Designing a nanobody against the flagellar protein FliT

The target is FliT, a flagellar protein from Paenibacillus, possibly represented here by a single domain. The binding site is a largely helical surface that mixes aromatic and aliphatic side chains with acidic and other polar ones.

Target sequence: MRSSSLLLEELAGLYKQVLEAPSFDRYEQVSEKMDQLYLDLSEKSFTAADKLTLEQIQNMHEKVIAVIQQEQKEIKNQINTMEMKKNVSNAYSTKASYTNDAFFVDIRN

The starting binder is a nanobody of 117 residues: DVQLVESGGGVVQPGGSLRLSCVASGYTSSIFIMGWYRQAPGKEREKVAHINVGGIATYADSAKGRFTISRDESKNTVYLQMNSLRPEDTAAYYCRALKWSGLPSYWGQGTLVTVSS

Folding the sequences together gives this model.
Amino acid sequence: MRSSSLLLEELAGLYKQVLEAPSFDRYEQVSEKMDQLYLDLSEKSFTAADKLTLEQIQNMHEKVIAVIQQEQKEIKNQINTMEMKKNVSNAYSTKASYTNDAFFVDIRN
Amino acid sequence: DVQLVESGGGVVQPGGSLRLSCVASGYTSSIFIMGWYRQAPGKEREKVAHINVGGIATYADSAKGRFTISRDESKNTVYLQMNSLRPEDTAAYYCRALKWSGLPSYWGQGTLVTVSS
């Protein structure tokens, strides 16, 4: 029913919407429709007329993937930083027990 | 190219659970969507669920609340956790992977799920 060129233009429009204010939340808002357009396109053949639009979509896709990956990396870094702060605090407490106080160690051991 | 290998099918009683696995290999870096489809005898193949590169899942109405699709990117594996199974869930279950470029999708060989007493 819908041609590959119409589906590609709609897909490009969704990528542009994400890239106007790039974030995971912005991607999430369009992801269901984007996924459906990809599923519909998987049944189509492309023509030479589609080449420019496909190149534009490829470029925007790479930018959106980078946004998703960067935000996932930032979340992982925040988790690791929280764990590092806990481990550093524990290490300071442990180090104080081991390095400063032969007296404390002697008392307990 | 991408190769998909499903596992985890079997025979269970109504109300039981199964976990299907689909391992992707080959040129997997361009996979945008992975999903599960099923085909019961005499019926058309239907989508059960898919998960995209952002980890966002979409479910068919028949699967909502009972099935969970998930993804382990480190293992290139997609899972379908099926709970509260019913006889009408009996089908061959197929994994599908779709590359972002609108190129051909890839299908696994299927794994059979039978729900019967």

Residues are numbered sequentially along each chain, not by an antibody scheme, and CDR1 to CDR3 are the nanobody's binding loops. All structures and outcomes here come from a structural model, so they are plausible predictions that no measurement has checked. Each step makes one substitution in the current lead, the best design so far, and is judged against it.

1. Q: Ile56, in the binder's CDR2, rests against the target's Phe24, Tyr27 and Glu28. What happens with alanine in place of Ile56? A: Predicted binding is reduced. Alanine makes no lasting contact, and the binder shifts position. A lone methyl group is probably too short to reach the two aromatic rings.

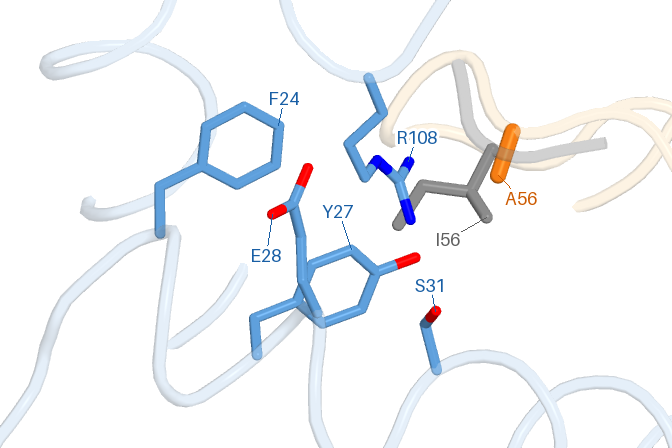
Alanine in place of binder Ile56 near target Phe24, Tyr27 and Glu28, with the old side chain gray, the new one orange and target residues blue. Throughout, dashed lines are the polar contacts of just the one model drawn; the discussion ignores those that don't recur across predictions.

2. Q: In CDR3, binder Arg96 forms a hydrogen bond with the target's Ser42. How does threonine in place of Arg96 fare? A: It reduces predicted binding. Threonine has no consistent contact with the target. Although it can form hydrogen bonds, it likely cannot span the distance that arginine covers.

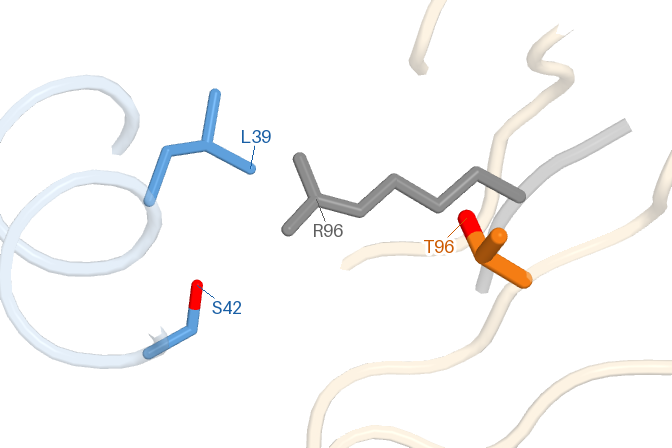
Threonine in place of binder Arg96, with target Leu39 and Ser42.

3. Q: Binder Asn52, in CDR2, hydrogen-bonds to the target's Tyr27 and Asp35 and also lies against Asp35. What does alanine in place of Asn52 do? A: Predicted binding is greatly reduced. The model cannot place this variant with confidence, so its contacts are unknown. Losing the amide, which can both donate and accept hydrogen bonds, is the likely cause.

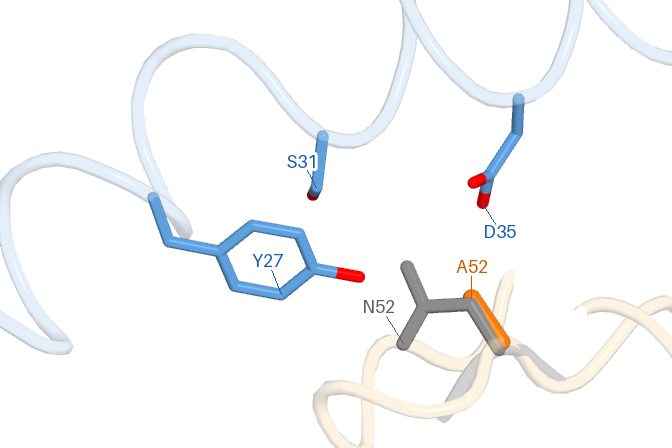
Alanine in place of binder Asn52, laid onto the earlier design's pose, with target Tyr27, Ser31 and Asp35.

4. Q: The ring of binder Phe32, in CDR1, touches the target's Met34, Tyr38 and His61. What follows from methionine in place of Phe32? A: Predicted binding is essentially unchanged, and the current lead stays. The binder moves, and methionine retains only the Tyr38 contact. This suggests that the ring's other contacts are dispensable.

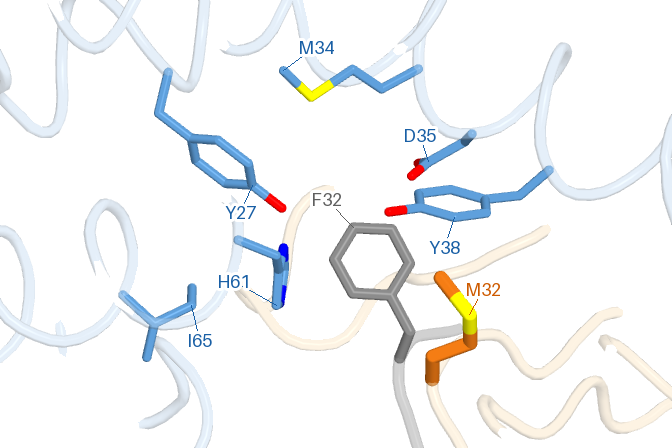
Methionine in place of binder Phe32, with target Met34, Tyr38 and His61.

5. Q: Binder Trp100, in CDR3, sits against the target's Tyr38, Ile57, Gln58 and His61. What is the effect of phenylalanine in place of Trp100? A: The substitution leaves predicted binding about the same and is not kept. Despite a shift in pose, phenylalanine meets the same residues. A smaller aromatic side chain apparently covers this patch adequately.

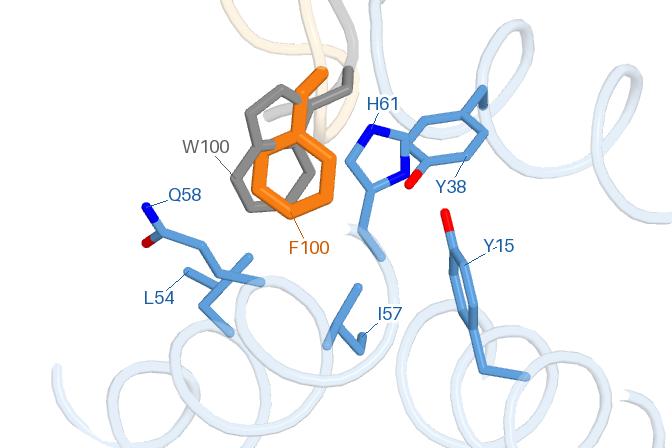
Phenylalanine in place of binder Trp100, with target Tyr38, Ile57, Gln58 and His61.

6. Q: In CDR1, binder Ile33 leans on the target's Asp35. How does the design respond to asparagine in place of Ile33? A: Predicted binding is sharply reduced, and no reliable pose emerges. An amide might seem a natural partner for aspartate, but isoleucine's branched, nonpolar shape may be what fits here, or what supports the neighboring loops.

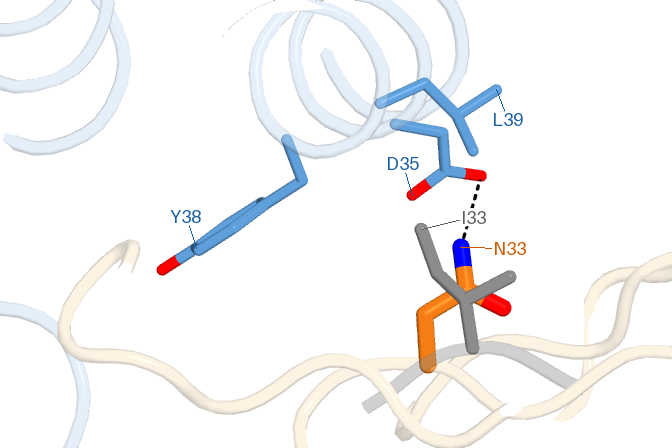
Asparagine in place of binder Ile33, with target Asp35, Tyr38 and Leu39.

7. Q: What about tyrosine in place of Ile33, the same binder residue that lies against target Asp35? A: This reduces predicted binding, though less than asparagine does. Tyrosine touches the target's Leu39 instead of Asp35, the pose changes, and binder Arg71 meets target Phe104. The ring may preserve some nonpolar packing while being too bulky for the original fit.

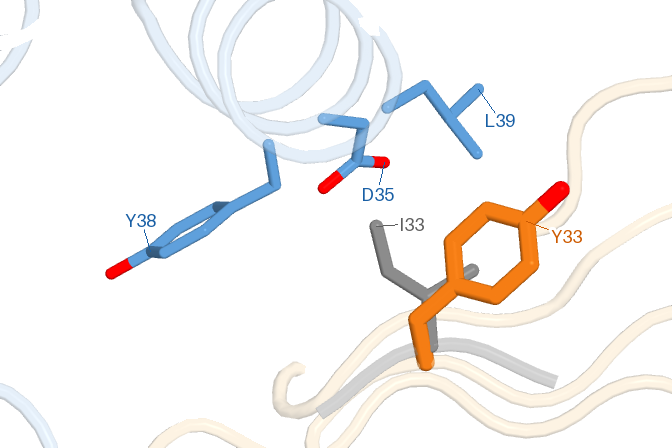
Tyrosine in place of binder Ile33, with target Asp35, Tyr38 and Leu39.

8. Q: Binder Asn52 bonds to the target's Tyr27 and Asp35. What comes of valine in place of Asn52? A: A large reduction in predicted binding follows, with no dependable pose. Valine is closer to asparagine in size than alanine is, but its side chain cannot form hydrogen bonds. Filling the space is apparently not enough.

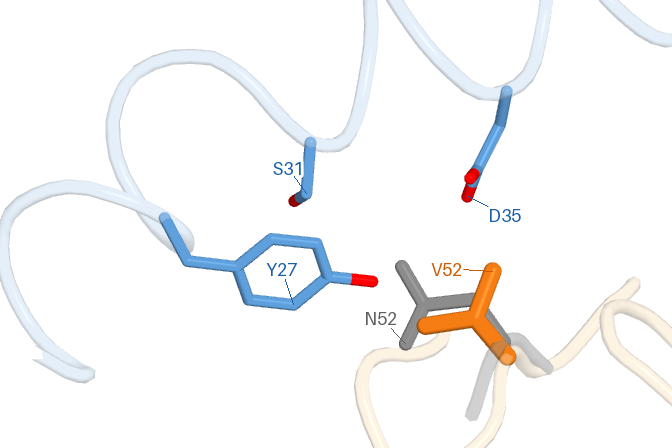
Valine in place of binder Asn52, laid onto the earlier design's pose, with target Tyr27, Ser31 and Asp35.

9. Q: Binder Ile56 covers the target's Phe24, Tyr27 and Glu28. How does tryptophan in place of Ile56 turn out? A: Predicted binding is strongly reduced. Tryptophan keeps those partners and adds target Tyr98, while the binder shifts. The contacts alone do not explain the loss, but together with the alanine result it suggests that a medium-sized side chain fits best.

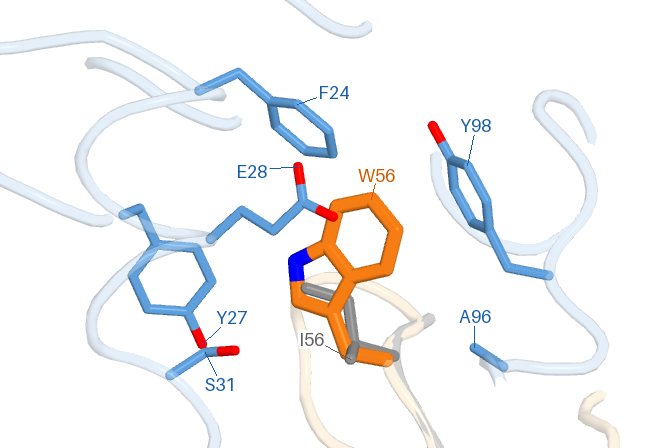
Tryptophan in place of binder Ile56, with the old binder laid onto the new pose, near target Phe24, Tyr27, Glu28 and Tyr98.

10. Q: What does phenylalanine in place of Asn52, the binder's hydrogen-bonding partner for target Tyr27 and Asp35, bring? A: Predicted binding is much reduced, and the binder's placement is uncertain. A ring could in principle stack on Tyr27, but this one probably crowds the site and leaves the charged Asp35 without one of its polar partners.

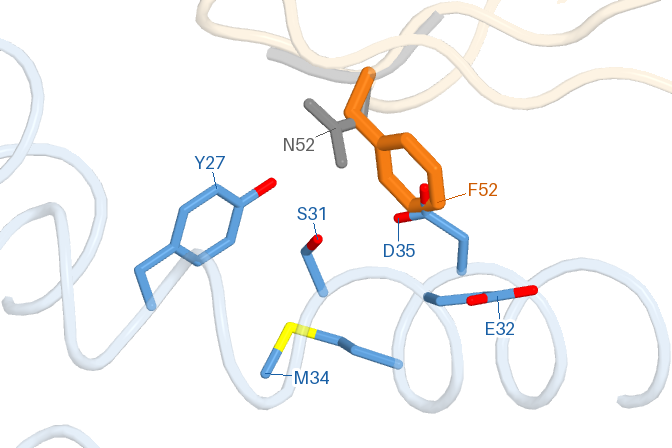
Phenylalanine in place of binder Asn52, laid onto the earlier design's pose, with target Tyr27, Met34 and Asp35.

11. Q: And tyrosine in place of Asn52, offering a hydroxyl where the binder's amide meets target Tyr27 and Asp35? A: Here too predicted binding is heavily reduced, without a trustworthy pose. The hydroxyl sits much farther from the backbone than the amide does. All the replacements tried suggest a need for polar groups at asparagine's short reach.

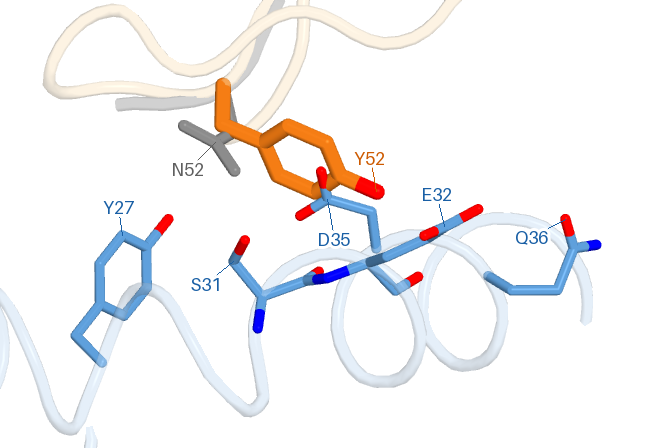
Tyrosine in place of binder Asn52, laid onto the earlier design's pose, with target Tyr27, Ser31 and Asp35.

12. Q: Binder Phe32 contacts the target's Met34, Tyr38 and His61. What happens with isoleucine in place of Phe32? A: Predicted binding is improved, and this variant becomes the current lead. Isoleucine touches only Tyr38. As the pose adjusts, binder Ile33 gains target Leu39 and binder Leu103 gains target Leu41, while binder Trp100 loses target His61. Methionine keeps the same Tyr38 contact without a benefit, so isoleucine's compact, branched shape may be what lets the binder settle better.

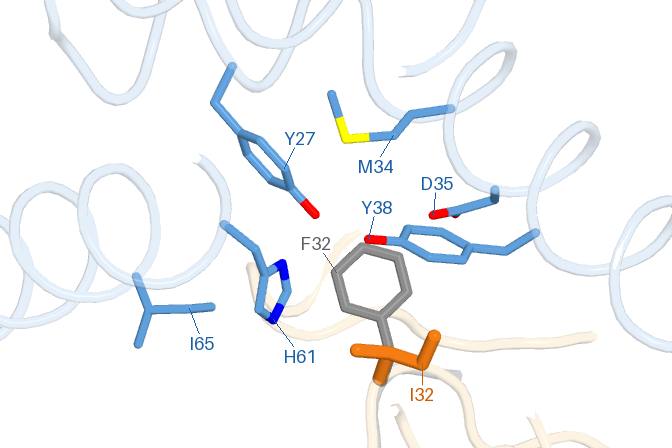
Isoleucine in place of binder Phe32, with target Met34, Tyr38 and His61.

13. Q: Binder Val53, in CDR2, makes a nonpolar contact with the target's Ile65. What is the result of alanine in place of Val53? A: Predicted binding is reduced. Alanine only grazes the target's His61, Phe103 and Phe104. Binder Trp100 regains target His61 and binder Leu103 reaches target Leu54, but these gains seem not to offset the lost packing against Ile65.

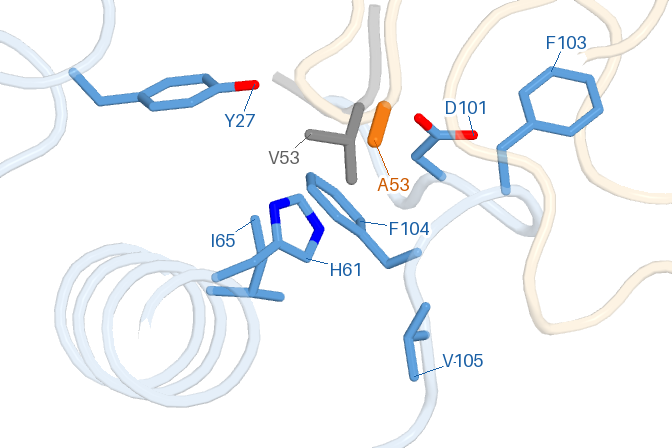
Alanine in place of binder Val53, with target His61, Ile65, Phe103 and Phe104.

14. Q: In CDR1, binder Ser30 just brushes the target's Asp106. What does glycine in place of Ser30 do? A: Predicted binding stays roughly level, so serine remains. Glycine has no persistent contact, the pose moves, and binder Val53 picks up target His61. The serine side chain probably contributes little to the interface.

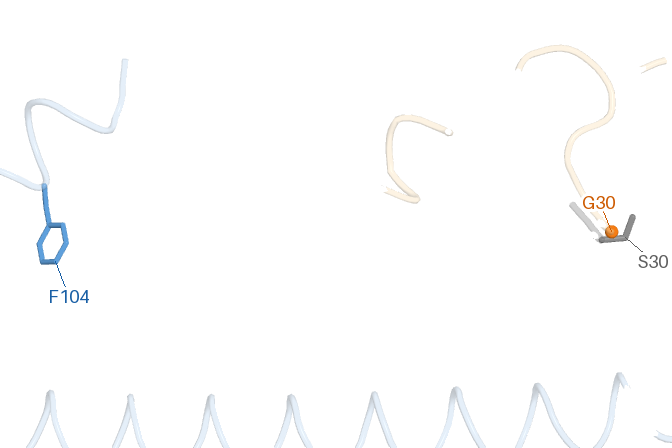
Glycine in place of binder Ser30, with target Phe104.

15. Q: In the current lead, binder Trp100 lies against the target's Tyr38, Ile57 and Gln58, and hydrogen-bonds to Gln58. How does tyrosine in place of Trp100 compare? A: Predicted binding is virtually unchanged, and tryptophan stays. In a shifted pose, tyrosine keeps that packing and forms hydrogen bonds with the target's Leu54 backbone and with Gln58. Given the similar result with phenylalanine, the aromatic surface likely matters more than the particular hydrogen bonds.

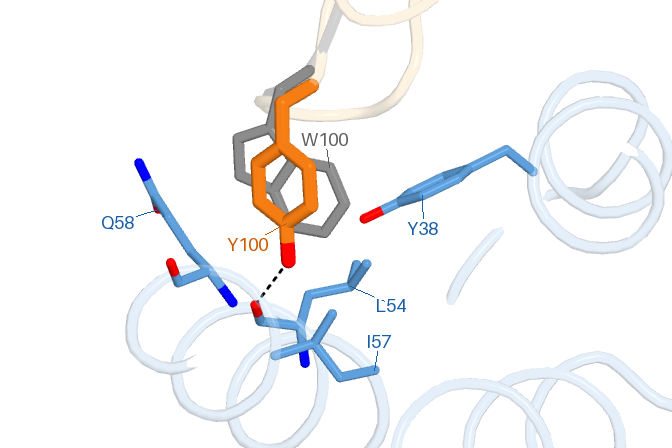
Tyrosine in place of binder Trp100, with target Tyr38, Leu54, Ile57 and Gln58.

16. Q: Binder Ser101, in CDR3, has no stable contact with the target. What follows from proline in place of Ser101? A: It improves predicted binding, and the current lead now carries both Ile32 and Pro101. Proline nestles against the target's Tyr38, Leu41, Phe46 and Leu54. Binder Leu98 gains target Leu39 and binder Trp100 recovers target His61, while binder Ile33 gives up Leu39 and binder Leu103 leaves Tyr38 and Leu41. The nonpolar ring probably fills a hydrophobic patch that serine leaves unused, and it may also stiffen the loop.

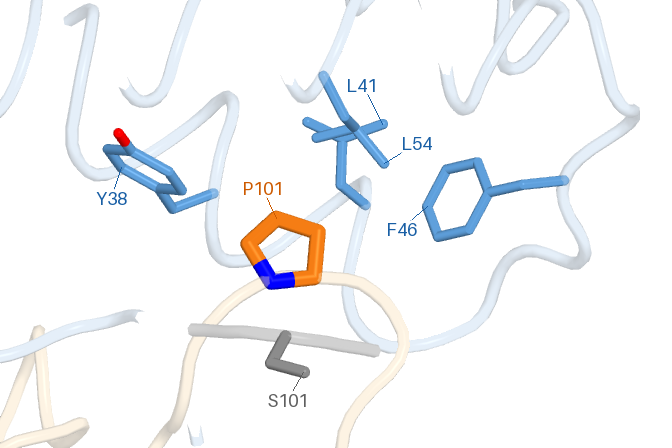
Proline in place of binder Ser101, with the old binder laid onto the new pose, near target Tyr38, Leu41, Phe46 and Leu54.

17. Q: The binder's own Tyr27, in CDR1, makes no regular contact with the target. What is the effect of asparagine in place of Tyr27? A: Predicted binding is about the same, and the substitution is not adopted. Asparagine only skims the target's Asn109. This position appears to lie outside the working interface.

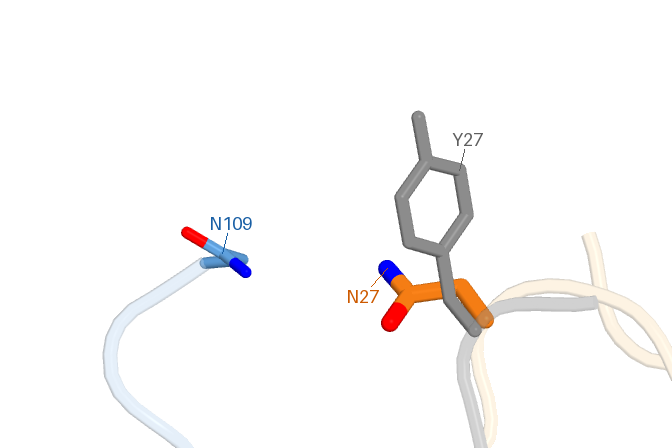
Asparagine in place of binder Tyr27, with target Asn109.

The best design overall comes from step 16, with isoleucine in place of Phe32 and proline in place of Ser101. Its predicted binding is greatly improved over the start, and its interface is modelled with confidence.

Final sequence: DVQLVESGGGVVQPGGSLRLSCVASGYTSSIIIMGWYRQAPGKEREKVAHINVGGIATYADSAKGRFTISRDESKNTVYLQMNSLRPEDTAAYYCRALKWPGLPSYWGQGTLVTVSS

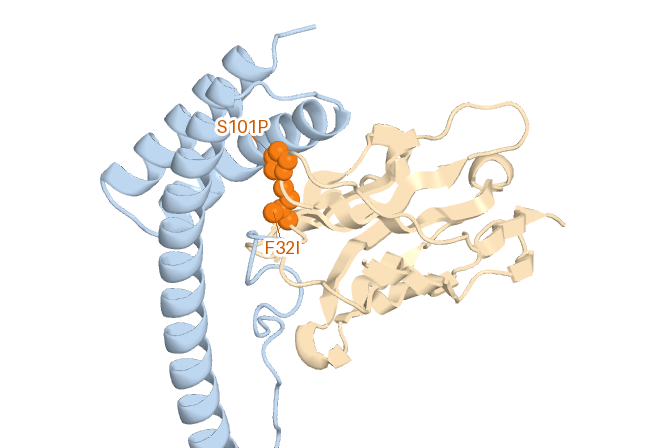
The whole final complex, with the target pale blue, the binder pale orange and the side chains that differ from the start shown as orange spheres.

For this target, the predictions favor a precise polar contact flanked by well-fitted nonpolar ones. Binder Asn52 hydrogen-bonds to the target's Tyr27 and Asp35 and tolerates none of the replacements tried. Binder His50 also bonds to Asp35, though it is untested, and Ile33 is preferred alongside. On one flank, medium-sized aliphatic side chains do best, with binder Ile56 on target Phe24, Tyr27 and Glu28, and binder Val53 on target Ile65.

On the other flank, the target's Tyr38 is surrounded by binder Ile32, Leu98, Trp100 and Pro101. The predictions favor a compact, branched side chain at binder position 32, accept any of the aromatics tried at 100, and reward proline at 101, against target Leu41, Phe46 and Leu54. They also favor the long reach of binder Arg96 to target Ser42. The changes to avoid are removing the amide at binder position 52, shortening the side chains at 53, 56 or 96, putting asparagine at 33, and introducing large rings at 33, 52 or 56. The substitutions tried at binder positions 27 and 30 make little difference, and touching more target residues does not by itself improve predicted binding.